The target was a gammaproteobacterial protein of the MerR DNA-binding family, with this sequence: MRIAELEQRTGVSRHTLRYYEKQGLLREVDRRGNNYRDYPEPAVARVAMVRQLKGLGFSLKEIREVLDALRDDRIDCAQGAALMAEKREAVERRMAELSEVRDLLAREQRKLEESAARSRGT

The starting minibinder had this sequence: GVASKALSSARWVLALFSGQLSEKKIEEYERKASAIIADARRRERGMDEEEKSRLLDETMDNIGMTMYNLLLEQRAEDAATGKPPPQ

Computed backbone of the complex, before any changes:
């Protein structure tokens, strides 16, 4: 298929698809004698996997390593669980940080509301 | 062999996407992936290493496409029933 069809089927922009290809994330791309890129049918499943891993917080470098390891039988269910636990822990740390910011904002909001009330009640 | 490599990868693919599938579609994936792997196990007998490498690529492509098609079906069903899309 041409890049326009791959974009339509995956919902990933042509610019992003070319970037994925440049980063070695897409399977073989056939070139015809006129330099057109022709993507194999499995490219749609490959793009879907890249999107899923990005959504889980993997970098493109990490995604390439995962995809290569899957091809080479170097990742099993135990390794997959460990990778997911690492990403879950990172998300939990960010949630804790955001919770602290939320609490700070709530305290500062209350202080300003109290100050506003005193100015009105003079 | 090809079949053992494909089995490990198929389980990992399921773990990655299973949260987006109904239980019924998870069972369908397992059934279809098992059939694909069984076919690879039969075919790899007598193959040289180059032939096995091509069979592995074909087998993994079929597993990936199986998951992708089930994800599309799940999204179509969710749209028809008003369920929210996954994140």
């Amino acid at each position: 298929m041409r890049i326009a069809e791959l974009e339509q089927r995956t919902g990933v922009s042509r610019h992003t698809l070319r970037y994925y290809e440049k980063q070695g994330l897409l399977r073989e791309v056939d070139r015809r004698g006129n330099n057109y890129r022709d993507y194999p049918e499995p490219a749609v499943a490959r793009v879907a996997m890249v999107r899923q891993l990005k959504g889980l917080g993997f970098s493109l470098k990490e995604i390439r390593e995962v995809l290569d390891a899957l091809r080479d039988d170097r990742i099993d269910c135990a390794q997959g669980a460990a990778l997911m636990a690492e990403k879950r822990e990172a998300v939990e740390r960010r949630m804790a940080e955001l919770s602290e910011v939320r609490d700070l904002l709530a305290r500062e909001q209350r202080k300003l509301e109290e100050s506003a009330a005193r100015s009105r009640g003079t | 062999g090809v079949a053992s490599k494909a089995l490990s990868s198929a389980r990992w693919v399921l773990a990655l996407f299973s949260g987006q599938l109904s239980e019924k579609k998870i069972e369908e994936y397992e059934r279809k992936a098992s059939a694909i792997i069984a076919d690879a196990r039969r075919r790899e007998r007598g193959m040289d290493e180059e032939e096995k490498s091509r069979l592995l690529d074909e087998t993994m492509d079929n597993i990936g496409m199986t998951m992708y098609n089930l994800l599309l079906e799940q999204r179509a069903e969710d749209a028809a029933t008003g369920k929210p899309p996954p994140q």

All structures and outcomes described here were predicted by computation, and none was measured.

The first mutant, K5I, came out far behind the starting design, our initial baseline, in the prediction. K5, in helix 1 of the binder, had rested against the target's D73, and with isoleucine there the binder had no reliable placement. In this background, a positive charge near that aspartate seemed to matter.

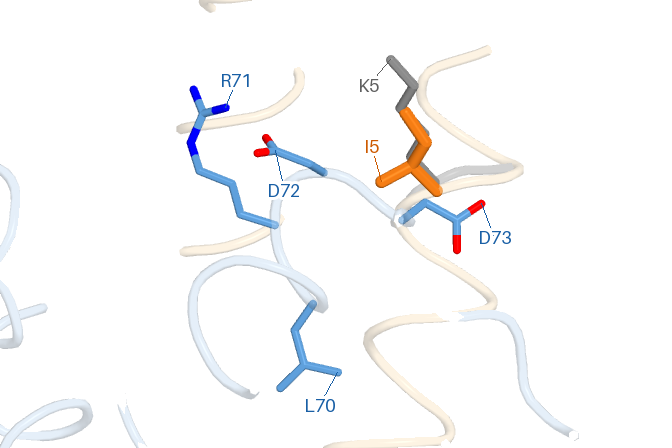
K5I beside target residues R71 and D73, with the old side chain in gray, the new one in orange and the target's residues in blue. These views use one predicted model apiece and draw its polar contacts as dashes; the text goes by what most predictions agree on, which may be fewer bonds.

R11W, further along helix 1, was predicted to be strongly deleterious. The arginine had lain against the target's C77, whereas the mutant gave no dependable model of the complex. A rigid indole may have been too bulky for a spot occupied by a flexible, charged chain.

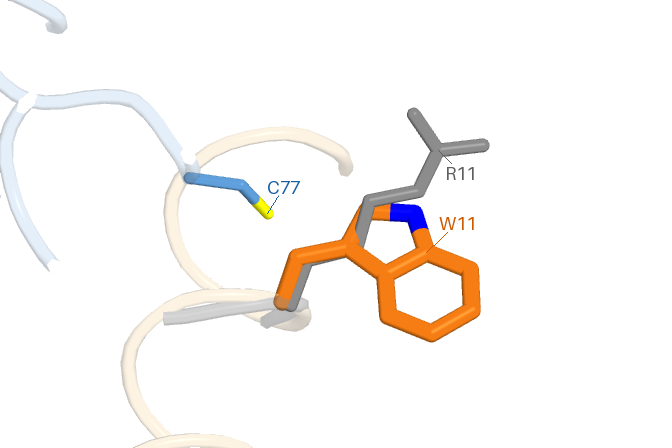
R11W laid onto the baseline pose, next to the target's C77.

With K5Y, predicted affinity was much lower. The lysine's contact with the target's D73 gave way to an uncertain binding mode. Tyrosine and isoleucine differ in shape but are both uncharged, which again pointed to the loss of positive charge.

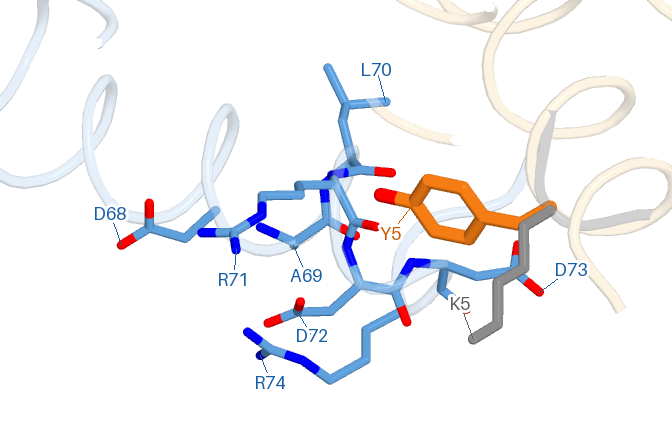
K5Y with the target's stretch from D68 to R74.

In helix 3, D57S was heavily disfavored by the calculation. The binder's D57 had formed a salt bridge with the target's R71. Serine is shorter and neutral, so it probably could not replace that pairing, and the mutant was not docked with any confidence.

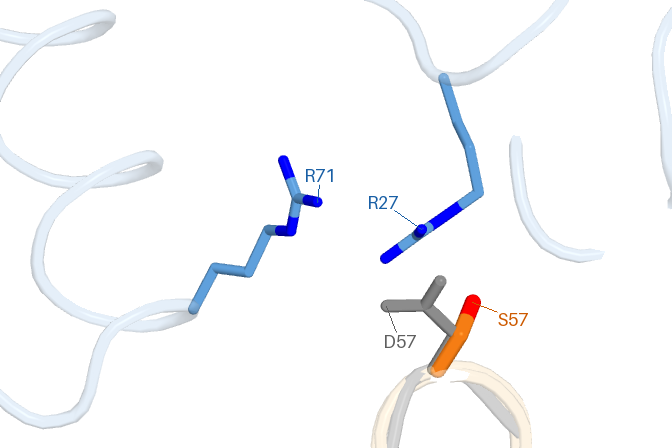
D57S on the baseline pose, with target residues R27 and R71.

One helical turn along, D61I fell far behind in the prediction. The aspartate had made a salt bridge to the target's R27 and had also touched its P42. Isoleucine left no convincing complex, presumably because a hydrocarbon side chain could not balance the arginine's charge.

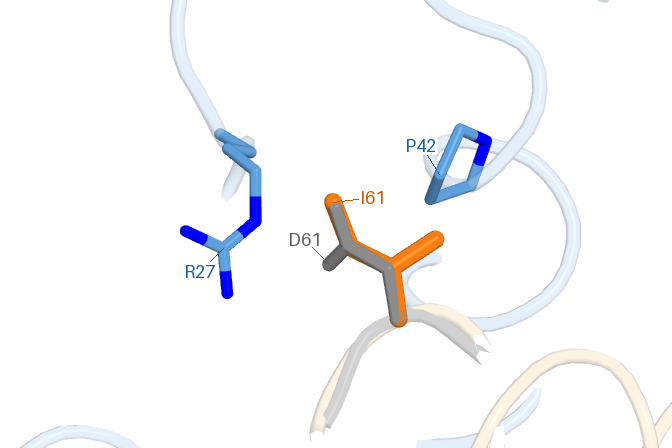
D61I overlaid on the baseline, near target residues R27 and P42.

D61N also had a much lower predicted affinity. Asparagine is close to aspartate in size and can still form hydrogen bonds, yet the binder's position again became uncertain. Together, the two mutants suggested that the target's R27 needed a negatively charged partner.

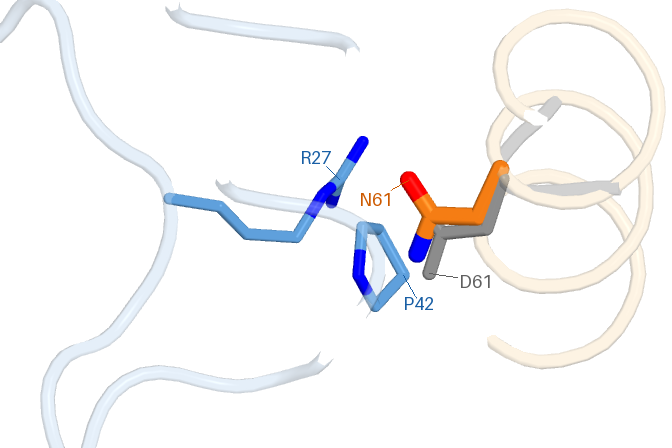
D61N in the baseline pose, facing the target's R27 and P42.

L16Y, in helix 1, was predicted to be highly deleterious. The leucine had nestled among the target's M49, Q52 and L53, with its backbone hydrogen-bonded to Q52. No trustworthy arrangement emerged for tyrosine, whose larger ring and polar tip may have fitted this mostly nonpolar patch poorly.

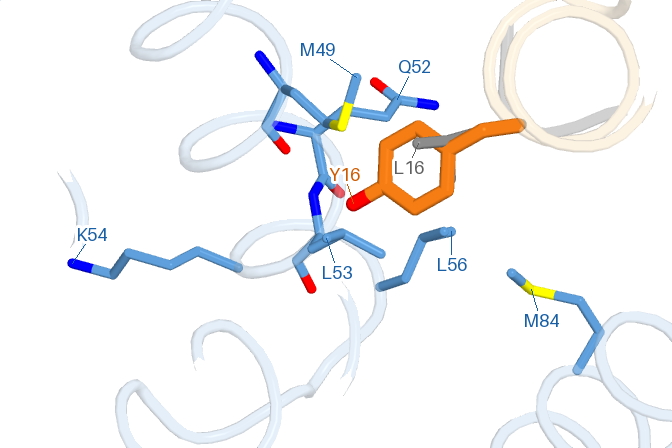
L16Y laid onto the baseline pose, among target residues including M49, Q52 and L53.

S4K, early in helix 1, came out far ahead in the prediction and became the baseline. Serine had only grazed the target's D73, while lysine formed a salt bridge with it. Elsewhere, the binder's S53 gained a hydrogen bond to the target's R71, and the binder's M60 settled against the same arginine, although its S9 lost a hydrogen bond to the backbone of the target's L70. The new charge pair plausibly anchored helix 1 and helped seat helix 3.

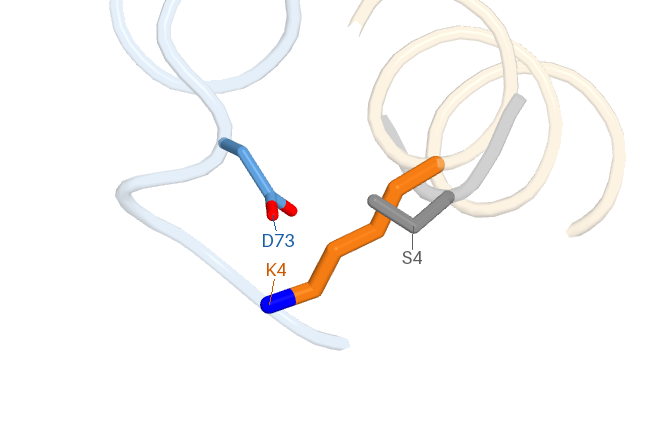
S4K beside the target's D73.

On the baseline carrying S4K, L56E was strongly disfavored by the calculation. This helix 3 leucine had leaned on the target's R71, and the mutant could not be placed reliably. Glutamate might seem a natural partner for arginine, but the binder's D57 already filled that role. The mutation may have traded useful packing for repulsion between neighboring acids.

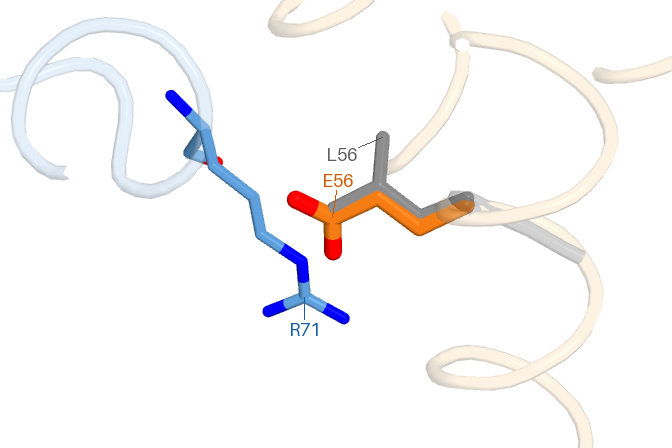
L56E overlaid on the baseline, alongside the target's R71.

K5D sharply lowered the predicted affinity. Where lysine had contacted the target's D73, aspartate left the complex poorly defined. Repulsion between like charges was the likely cause, even with the binder's K4 next door.

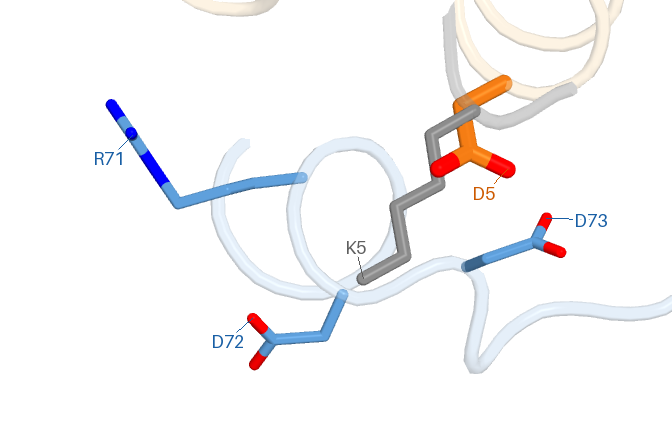
K5D with target residues R71, D72 and D73.

S8T, in helix 1, was predicted to be beneficial and was carried forward. Serine had hydrogen-bonded to the target's D73, whereas threonine only brushed the target's L70, D73, I75 and D76. The binder's Y68 also lost contact with the target's A48. These changes did not readily explain the gain, though the added methyl group may have filled a little space.

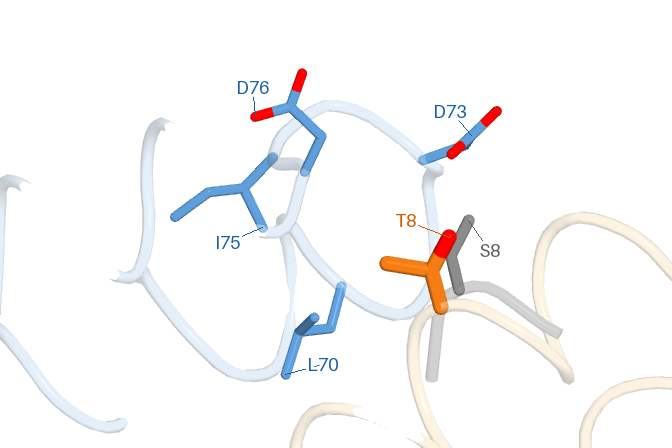
S8T among target residues L70, D73, I75 and D76.

K5I, now made alongside S4K+S8T, came out ahead in the prediction and joined the baseline. Isoleucine kept the lysine's contact with the target's D73 and reached its R71 as well. The same mutation had been strongly disfavored in the starting design. Most likely the binder's K4 now supplied the positive charge, freeing position 5 for packing, although a contribution from S8T could not be excluded.

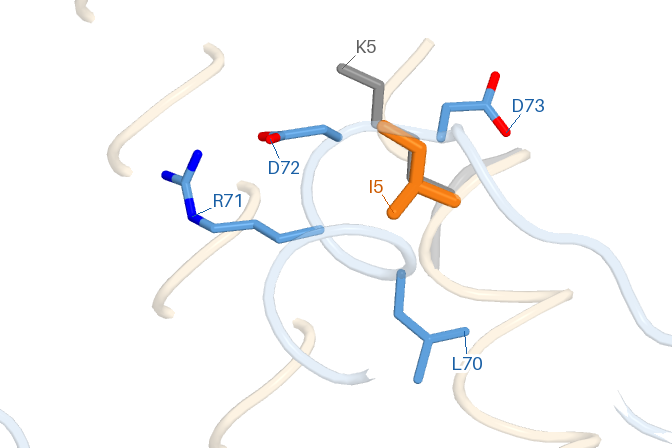
K5I next to the target's segment from L70 to D73.

Against this S4K+K5I+S8T baseline, Y68L had a far lower predicted affinity. The tyrosine, in helix 3, had hydrogen-bonded to the backbone of the target's R9 and covered its V44 and A45. The leucine mutant found no credible binding mode, suggesting that the hydroxyl, the ring's reach or both were needed.

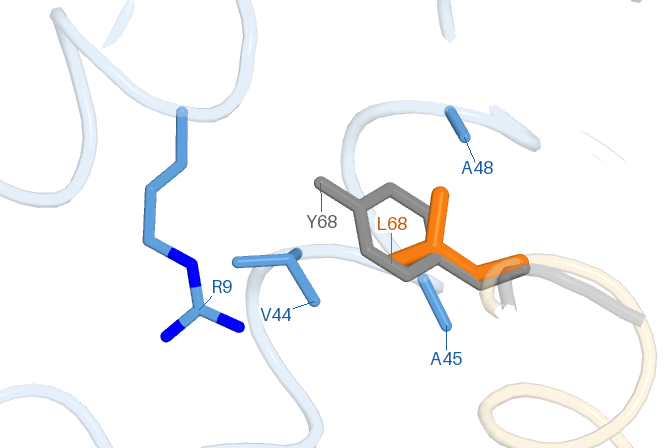
Y68L on the baseline pose, with target residues R9, V44, A45 and A48.

The calculation heavily disfavored K4D. Reversing the charge removed the lysine that had formed a salt bridge with the target's D73, and the docking became unreliable. An acid here probably repelled the very residue that lysine had attracted.

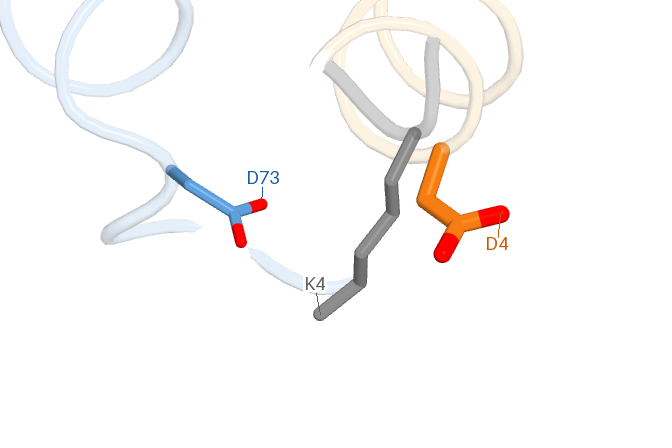
K4D near the target's D73.

P86E was predicted to be neutral, and the baseline stayed as it was. Neither proline nor glutamate made lasting contact with the target from this loop near the binder's C terminus, which probably explained the tolerance.

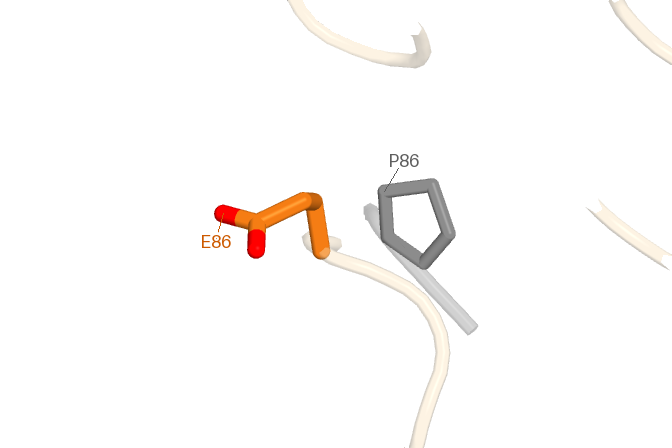
P86E, with no target residue close enough to be drawn.

W12F, in helix 1, came out about level in the prediction and was not kept. Tryptophan had sat against the target's V66, L70, I75, G80 and M84. Phenylalanine retained V66, L70 and M84, gave up I75 and G80, and picked up the target's L53. A smaller nonpolar ring apparently served this hydrophobic pocket about as well.

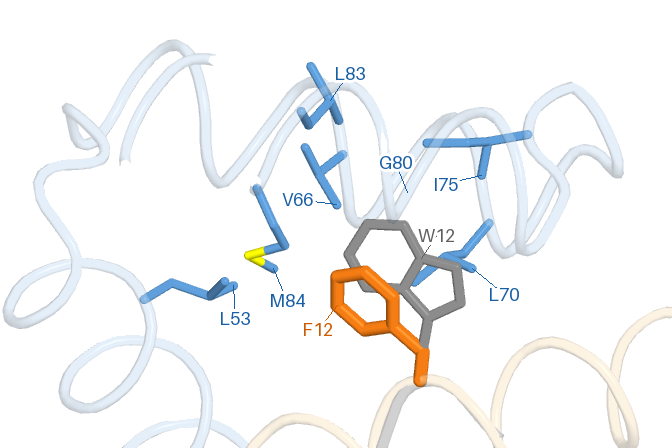
W12F among target residues including L53, V66, L70, I75 and M84.

E27Q left predicted affinity essentially unchanged and was not adopted either. This helix 2 position had no persistent contact with the target before or after. Unlike the acids at binder positions 57 and 61, the glutamate had no partner across the interface to lose.

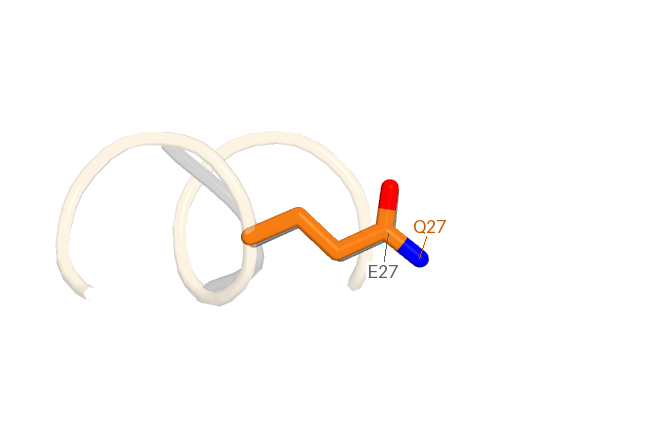
E27Q, with no target residue within drawing range.

K4Y was predicted to be strongly deleterious. Tyrosine still touched the target's D73, but the salt bridge was gone and the binder shifted on the target. Taken with serine and aspartate at this position, it suggested that contact alone was insufficient and that lysine's advantage lay in its charge.

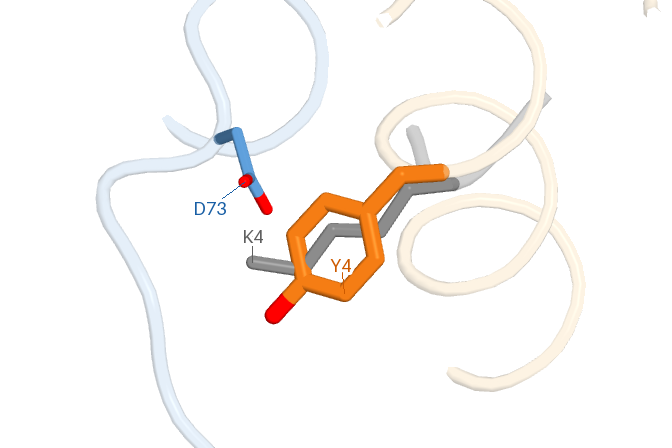
K4Y alongside the target's D73.

W12Y landed far behind the baseline in the prediction. Tryptophan's contacts in the pocket around the target's V66, L70 and M84 gave way to a complex that could not be modelled confidently. Since phenylalanine had been tolerated, the likely problem was tyrosine's hydroxyl, which is costly to bury without a hydrogen-bond partner.

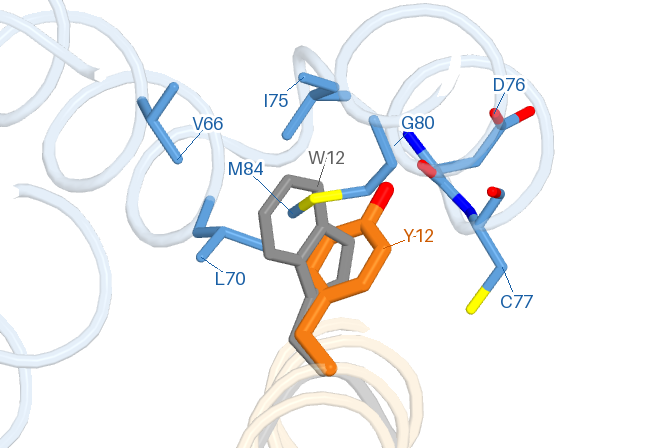
W12Y laid onto the baseline pose, with target residues including V66, L70, I75 and M84.

The best design overall was S4K+K5I+S8T, which came out far ahead of the start and had a confidently predicted interface. Its sequence was: GVAKIALTSARWVLALFSGQLSEKKIEEYERKASAIIADARRRERGMDEEEKSRLLDETMDNIGMTMYNLLLEQRAEDAATGKPPPQ

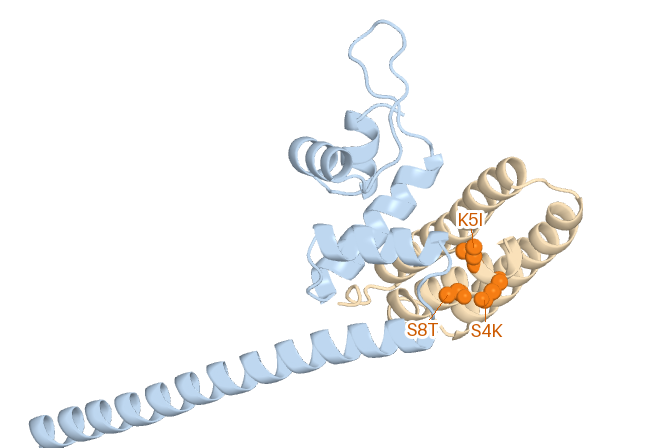
The whole final complex, with the target in pale blue, the binder in pale orange and the side chains that differ from the start as orange spheres.

Against this target, the predictions favored a hydrophobic center bordered by complementary charges, presented by binder helices 1 and 3. At the center, they preferred tryptophan or phenylalanine at position 12, facing the target's V66, L70 and M84, and leucine at 16, facing its M49, Q52 and L53. Tyrosine was preferred at 68, where it combined packing with a hydrogen bond to the target's backbone. The binder's V13, F17, Q20, S53, M60 and M65 also lined the modelled interface, but were never varied.

Around that center, the calculation favored lysine at binder position 4 for the target's D73, aspartate at 57 for its R71 and aspartate at 61 for its R27. It also preferred threonine at 8, arginine at 11 and leucine at 56. Isoleucine at 5 was favored only once the binder's K4 and T8 were in place. The predictions argued against neutralizing the salt bridges, placing acids at positions 4, 5 or 56, putting bulky rings at 11 or 16, and pushing a hydroxyl into the pocket around position 12.